# Designing a minibinder against a peptidase inhibitor I36 protein

Our target is a peptidase inhibitor of family I36, from Actinoplanes sp.

Target sequence: MVAALLAGVAGVAGPAQAGVGKPPGPRPPASASAAELTAKAIGDCPREYACLWYWTYYEGTRWQGKNWNPYLPGTIKNLSESSFNNGVNCTVHWYDGEWYGSYLFSQARGVGYPNLYDLGYANRIESMNWC

Starting binder sequence: QQEVDLSGMTKEEMVEVLSEDFGLDASKQTIDIDLSQVVGLNVEEKDGLIHIDFTDKNDNILTLKLRPKEGKPLPKPSDVQEEILKRAKQ

Structure prediction before any mutation:
């Protein structure tokens, strides 16, 4: 509830308004287990890659990358709602700015976030690097 | 993956090929991909779905995962890839 109220205030014009005007994604699964969600992400995000999805729960257009990326493509830049790290042995670092600016969070190998809204990071990622 | 030049194709034309020509349900996907930056294309079938990978000049890979519209057959991946490339050359 508090996060929803802050999102309502953040609805005033500004760069933090990522996600406004996005078509709605599929309805979230009411009872999907963590294991089921992890299996979905692993099945779709190839090994050696980190992945971002346009919608929550690993739905919609998927970006995948295995190298440092200072400038995500416009399809997914500030437009990702879930993430998974299927890399070999490195943590991925996600940034709210281009060129590794404005650190957001790190995501260990094998960890997925099916709903980046839960962390306050949805629709904010602009670049990433490894280790 | 095939090296390609898709700059001759608009996003609207891509939606038309996928949805109207091949009966794929593009309504659940955002096809807001800068086709002028695409240098690689791969279309494959996996688990009854069509997966389309677009590789750009910076090694980004963007993937659409598409199901057939209700009542429509799943197209052959090679037919989808050939039509995309044909349309891009027009």
């Amino acid at each position: 509830m508090v996060a929803a109220l802050l999102a309502g205030v953040a609805g005033v014009a500004g760069p933090a308004q990522a996600g406004v005007g996005k078509p709605p994604g599929p309805r979230p699964p009411a009872s999907a287990s963590a294991a089921e969600l992890t299996a979905k992400a692993i099945g779709d995000c190839p090994r050696e890659y980190a992945c971002l999805w346009y919608w929550t729960y690993y739905e919609g257009t998927r970006w995948q990358g295995k190298n440092w990326n200072p400038y995500l493509p416009g399809t997914i830049k500030n437009l990702s709602e879930s993430s998974f790290n299927n890399g070999v042995n490195c943590t991925v670092h996600w940034y709210d700015g281009e060129w590794y600016g404005s650190y957001l969070f790190s995501q260990a190998r094998g960890v997925g976030y099916p709903n980046l809204y839960d962390l306050g990071y949805a629709n904010r990622i602009e670049s990433m690097n490894w280790c | 993956q095939q090296e390609v030049d898709l700059s001759g194709m608009t996003k609207e034309e891509m939606v038309e090929v996928l949805s109207e020509d091949f009966g794929l349900d593009a309504s659940k996907q955002t096809i807001d991909i800068d086709l002028s930056q695409v240098v690689g294309l791969n279309v494959e079938e996996k688990d009854g779905l069509i997966h389309i990978d677009f590789t750009d000049k910076n090694d980004n890979i963007l993937t659409l995962k598409l199901r057939p519209k209700e009542g429509k057959p799943l197209p052959k991946p090679s037919d989808v890839q050939e039509e995309i490339l044909k349309r891009a050359k027009q």

Every structure here is computed, and each mutation's effect is inferred from those predictions rather than measured.

## 1. Q29M+I33V

Bearing Q29M+I33V, the binder is predicted to bind with about unchanged strength. Both are loop positions. Q29 hydrogen-bonds to target T61; methionine gives that up but still rests against target G60. At 33, the shorter valine only grazes target T75, where isoleucine packs. These contacts seem dispensable, and the starting design remains the incumbent.

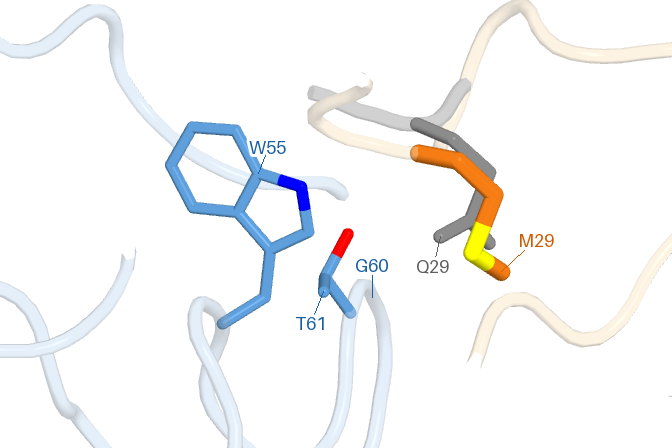
Q29M near target W55, G60 and T61, with the old side chain gray, the new one orange and target residues blue. In every panel, a dashed line is a polar contact in that particular model; only those that persist from model to model count as bonds in the text.

## 2. T30H+N60F

Per the model, T30H+N60F probably lowers affinity sharply. In the incumbent, loop residue T30 packs against target Y54, while N60, on the binder's third strand, hydrogen-bonds to target W63 and N69. Phenylalanine's ring cannot make those bonds. But the mutant has no reliable placement, so we cannot apportion blame.

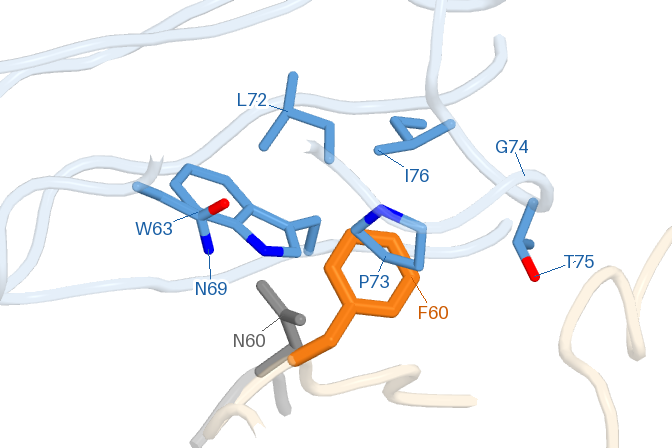
N60F, overlaid on the earlier pose, near target W63, N69 and P73.

## 3. I61W+L62Y+L64S

The I61W+L62Y+L64S mutant shows far poorer predicted binding. All three lie on the third strand. Binder I61 pairs backbones with target Q64, L62 nestles against target W63, P73 and T75, and L64 touches target T61. Adding bulky rings and removing a hydrophobic side chain may disturb this fit, though the model finds no convincing complex to inspect.

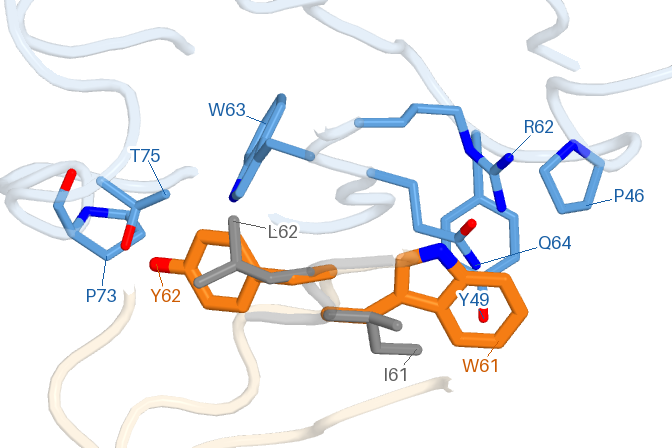
I61W+L62Y, overlaid on the earlier pose, near target W63, Q64, P73 and T75.

## 4. N60F+L62E+L64H

If we introduce N60F+L62E+L64H, we see much looser predicted binding. Again the third strand changes, and the docking becomes uncertain. Glutamate brings a charge to where leucine meets target W63 and P73, which is plausibly costly. Yet N60's hydrogen bonding and L64's hydrophobic side chain go at the same time.

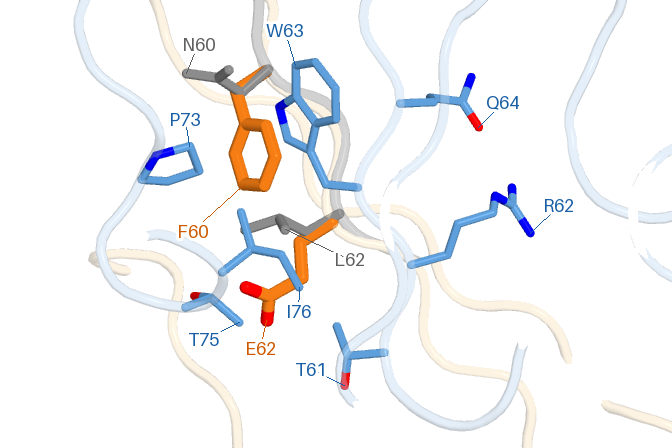
N60F+L62E, overlaid on the earlier pose, near target W63, P73 and T75.

## 5. K28L+L62W

Mutant K28L+L62W, modelled against the target: a large loss in affinity, with no dependable binding mode. Loop residue K28 only brushes target W55 and G60, so suspicion falls on binder position 62. Tryptophan is hydrophobic, like leucine, but may be too large to sit beside target W63.

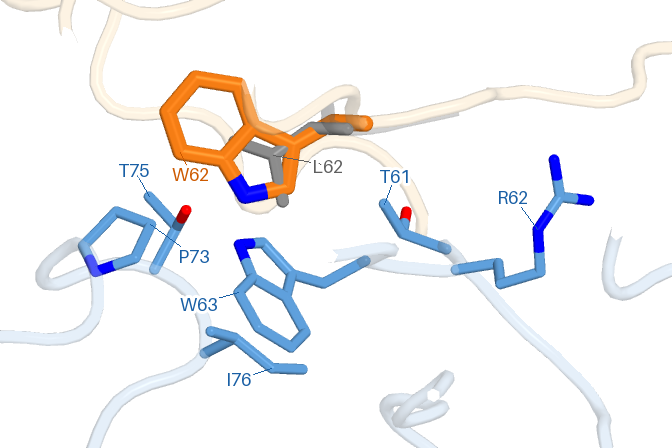
L62W near target W63, P73 and T75.

## 6. K28G+K46L+L62A

When K28G+K46L+L62A enters the incumbent, predicted binding is greatly weakened, and the model cannot settle on a complex. Alanine removes most of L62's packing surface, so smaller may suit this spot no better than larger. However, K46, on the first strand, also loses the amine that bonds to target G43's backbone, and glycine may loosen the binder's loop.

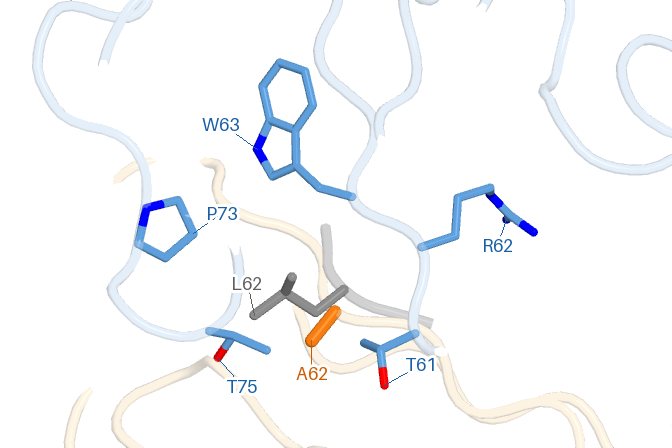
L62A, overlaid on the earlier pose, near target W63, P73 and T75.

## 7. T30Y+N60L

Carrying T30Y+N60L, the binder is expected to bind less strongly. It docks differently. Binder Y30 leaves target Y54 and T61 to lie along target P24, G25 and P26. Binder L60 packs against target T61, W63, T75 and I76, without asparagine's hydrogen bonds. Perhaps those directional bonds help fix the strand's position in a way that hydrophobic contact does not.

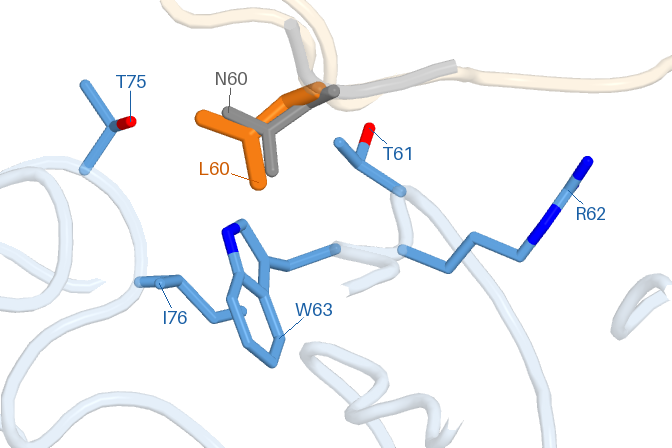
N60L, with the old binder overlaid on the new pose, near target T61, W63, T75 and I76.

## 8. D53E+I61R

According to the model, D53E+I61R probably lowers affinity. On the second strand, D53 has no stable contact, and glutamate merely skims target Q64. Binder R61 keeps isoleucine's backbone pairing and packing with that same glutamine. Binder K65 now sits near target K40, a possible repulsion, but the contacts at the mutated sites don't explain the loss.

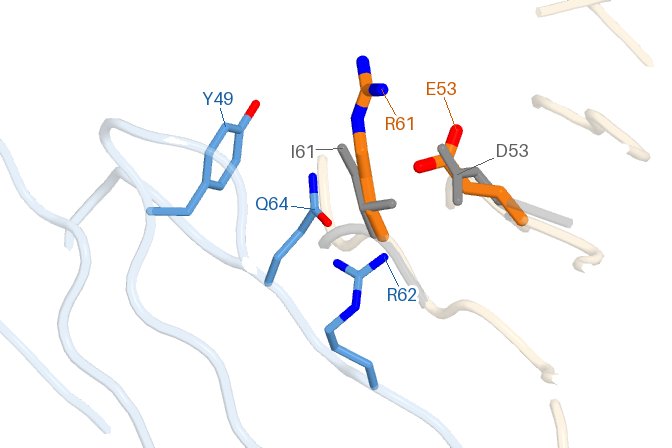
D53E+I61R near target Y49, R62 and Q64.

## 9. Q29R+D53N+N60Y

The Q29R+D53N+N60Y mutant shows much poorer binding in the prediction, with no trustworthy placement. Binder position 29 has already tolerated methionine, and D53 makes no lasting contact. That points tentatively to position 60, where a large ring again replaces the compact amide that bonds to target W63 and N69.

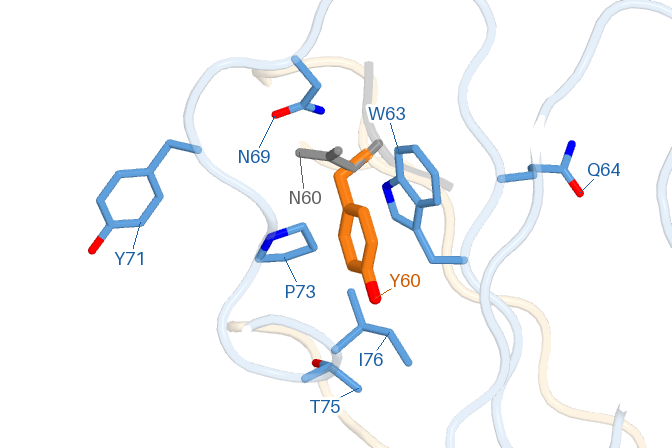
N60Y, overlaid on the earlier pose, near target W63, N69 and P73.

## 10. I33L+N60D+L62W

Introduce I33L+N60D+L62W, and the model gives us far looser binding and an unresolved complex. I33L reshapes a loop contact with target T75. Aspartate matches N60's size, but adds a charge and lacks its hydrogen-bond donor. Since L62W also appears in an earlier large loss, we cannot judge aspartate separately.

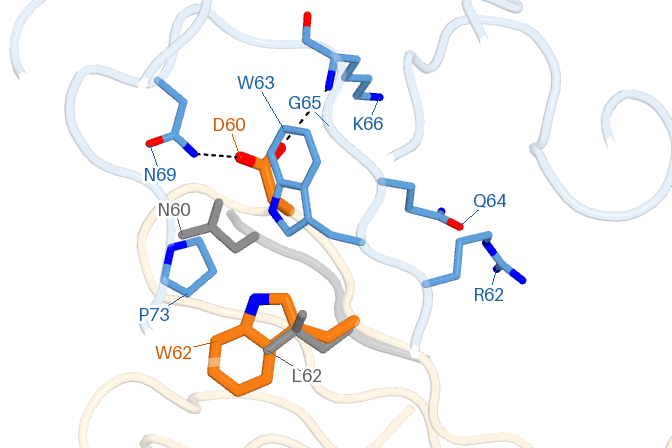
N60D+L62W near target W63, N69 and P73.

## 11. K28R+Q29H

Mutant K28R+Q29H, evaluated against the target: a predicted gain in affinity. Where K28 only brushes target W55 and G60, arginine packs against target P26. Histidine at 29 trades glutamine's hydrogen bonding for packing on target G60 and T61. Both new side chains have flat groups that may settle well against these target loops, though neither is tested alone. This mutant becomes the incumbent.

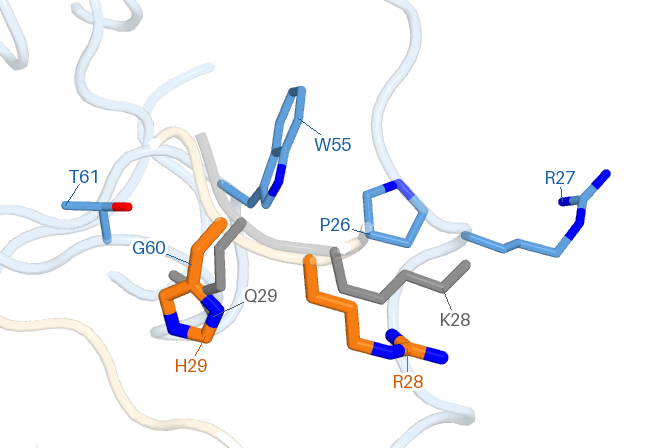
K28R+Q29H near target P26, W55, G60 and T61.

## 12. D32I+I33Y

With D32I+I33Y added to the incumbent, computed binding is weakened. Loop residue D32 makes a backbone hydrogen bond with target T75, which isoleucine hardly reaches. Binder Y33 picks up such a bond and packs on target P73, but binder T30 loses its packing on target T61. The loop seems to rearrange without recovering what it gives up.

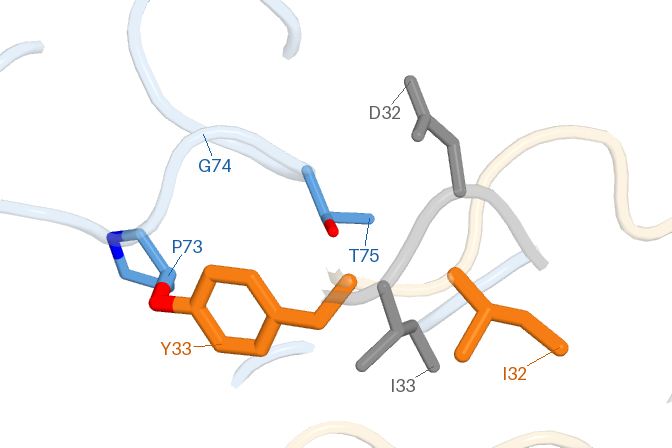
D32I+I33Y near target P73, G74 and T75.

## 13. D32L+I61T+L62V

Bearing D32L+I61T+L62V, the binder is predicted to bind far less strongly. Binder L32 and T61 preserve the backbone bonds to target T75 and Q64. Valine at 62 still touches target W63 and T75, but no longer reaches P73. Binder R28, H29 and T30 also lose packing, while D59 gains a bond to target N67. Shortening L62 is a plausible cause, though not an isolated one.

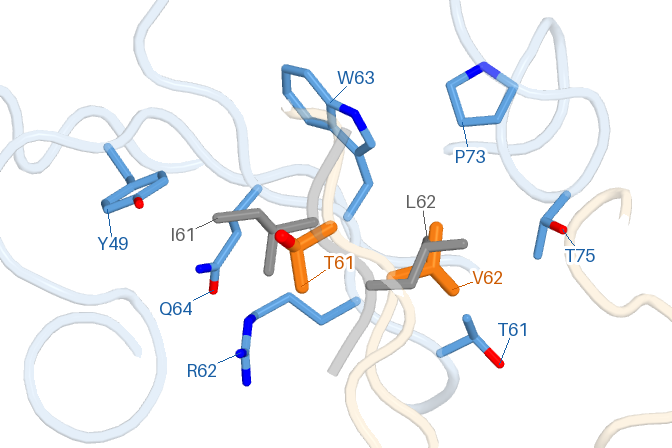
I61T+L62V near target W63, Q64, P73 and T75.

## 14. R28D+I61T

Per the model, R28D+I61T probably leaves affinity about the same. Binder T61 keeps isoleucine's contacts with target Q64, so threonine alone is unlikely to explain the previous loss. Binder D28 leaves target P26 for packing on W55 and a backbone bond to Y54. The binder shifts: T30 trades target Y54 and T61 for T75, and D32 pairs with target G74. The exchanges appear to balance, and the incumbent stays.

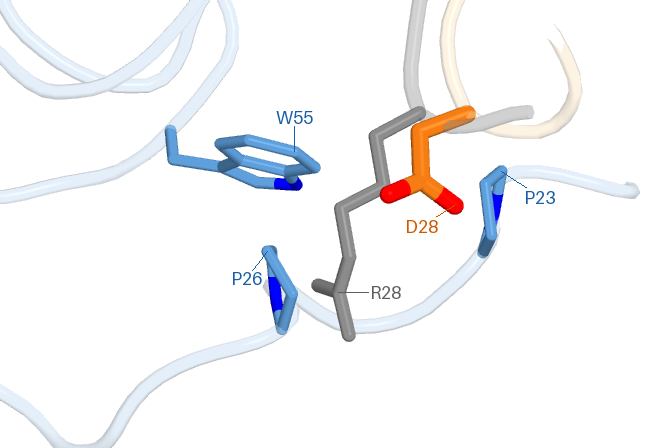
R28D, with the old binder overlaid on the new pose, near target P23, P26 and W55.

## 15. N58D+I61T+K65E

The N58D+I61T+K65E mutant shows better predicted binding. Loop position 58, previously without steady contact, gains a backbone hydrogen bond to target N67. Binder T61 stays paired with target Q64. At 65, on the third strand, lysine's salt bridge to target D44 disappears. Glutamate instead packs on target G60 and makes a backbone bond to target T61, despite the like charge of nearby target E59.

The binder shifts, with T30 bonding to target T75 and D32 pairing with target G74, while R28 and H29 lose their packing. Wider backbone bonding may explain the gain, but we cannot credit any single mutation. All three carry forward in the new incumbent.

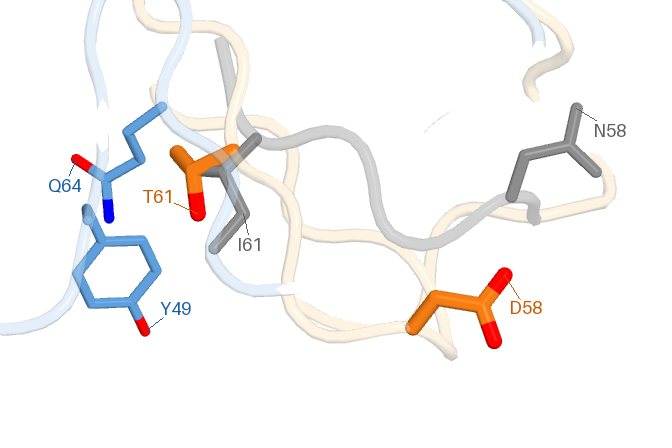
N58D+I61T near target Y49 and Q64.

## 16. A26V+T61I

If we introduce A26V+T61I, we see looser binding in the model. Loop position 26 has no steady target contact either way. Restored isoleucine at 61 keeps the pairing with target Q64 and adds packing on target Y49, but the binder shifts. H29 and T30 regain their earlier packing, while the T30 bond to target T75 and D32's pairing with target G74 vanish.

Those bonds appear in mutants 14 and 15, which share I61T, so threonine may favor that arrangement. Mutant 13 suggests that it is not sufficient, and A26V could contribute here.

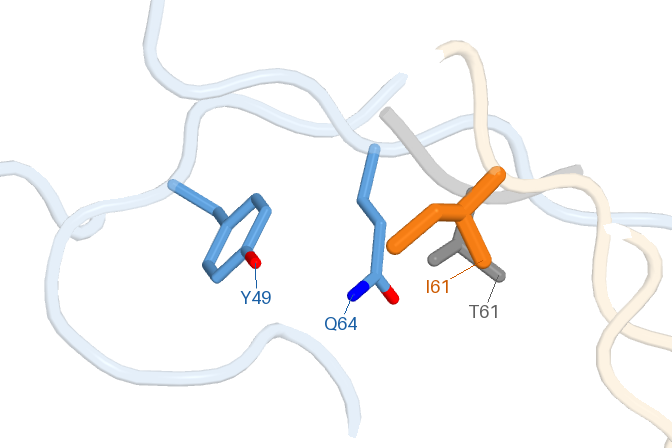
T61I near target Y49 and Q64.

## 17. N60F+L62Q+E65D

Mutant N60F+L62Q+E65D, modelled against the target: a steep loss in affinity, with no credible docking. In the incumbent, N60 packs on target W63 and bonds to N69, while L62 packs on target T61, W63 and T75. We have swapped their characters, making the polar site hydrophobic and the hydrophobic site polar, which probably suits neither. Aspartate also shortens the side chain that meets target G60.

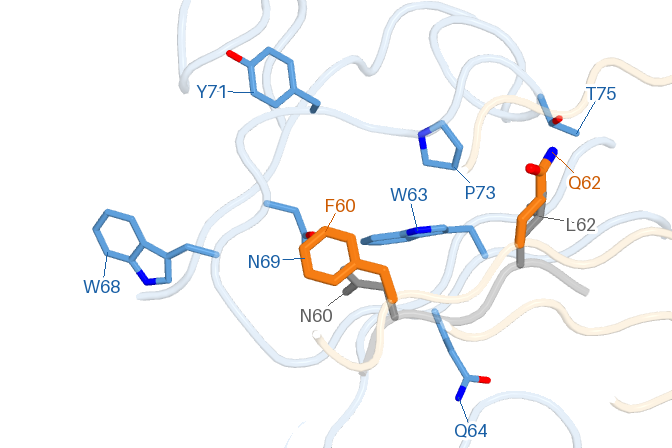
N60F+L62Q, overlaid on the earlier pose, near target W63, N69, P73 and T75.

## 18. I33T+R67P

When I33T+R67P enters the incumbent, predicted binding is greatly weakened. Binder I33 packs against target P73, which threonine only grazes. Loop residue R67 brushes target W55, and proline makes no steady contact. Binder R28 and H29 actually gain contacts, so the interface changes hardly explain so large a drop. Proline may strain the binder's backbone, but that is conjecture.

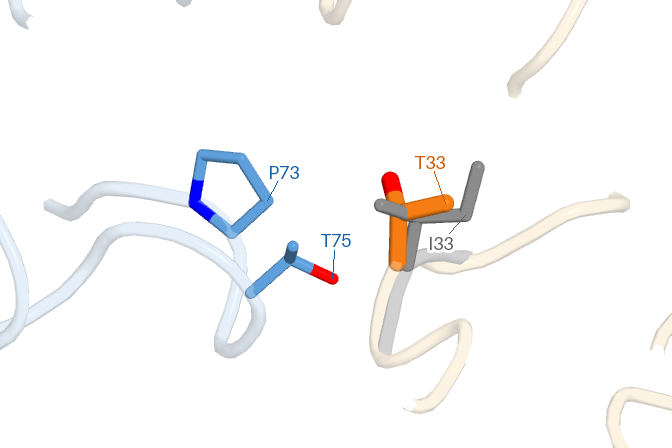
I33T near target P73 and T75.

## What the predictions favor

The best design is mutant 15, carrying K28R+Q29H+N58D+I61T+K65E. It is predicted to bind far better than the start, with a confidently modelled interface.

Final binder sequence: QQEVDLSGMTKEEMVEVLSEDFGLDASRHTIDIDLSQVVGLNVEEKDGLIHIDFTDKDDNTLTLELRPKEGKPLPKPSDVQEEILKRAKQ

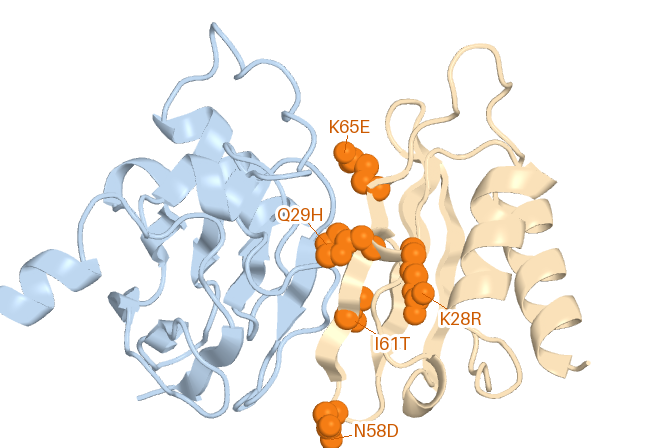
The final complex, with the target pale blue, the binder pale orange and side chains that differ from the start as orange spheres.

The predictions favor a binder that pairs its strand with the target's, binder T61 to target Q64 and binder T63 to target R62. At binder position 61, threonine appears preferable to isoleucine in the final setting.

On either side of it, they favor the small, neutral, hydrogen-bonding N60 against target W63 and N69, and the medium-sized, hydrophobic L62 against target T61, W63 and T75. Every mutant that changes either one fares worse, although each carries other mutations too.

Around this core, the binder's loop at 30 and 32 makes backbone bonds with target G74 and T75, and hydrophobic I33 covers target P73. Binder D58 bonds to target N67, and complementary charges pair binder D59 with target K66 and binder K46 with target D44. Positions 28 and 29 accept varied side chains, and 65 need not be positive.

The predictions argue against rings or leucine at binder position 60, against bulkier, shorter or polar replacements for L62, and, more tentatively, against threonine at 33 with proline at 67.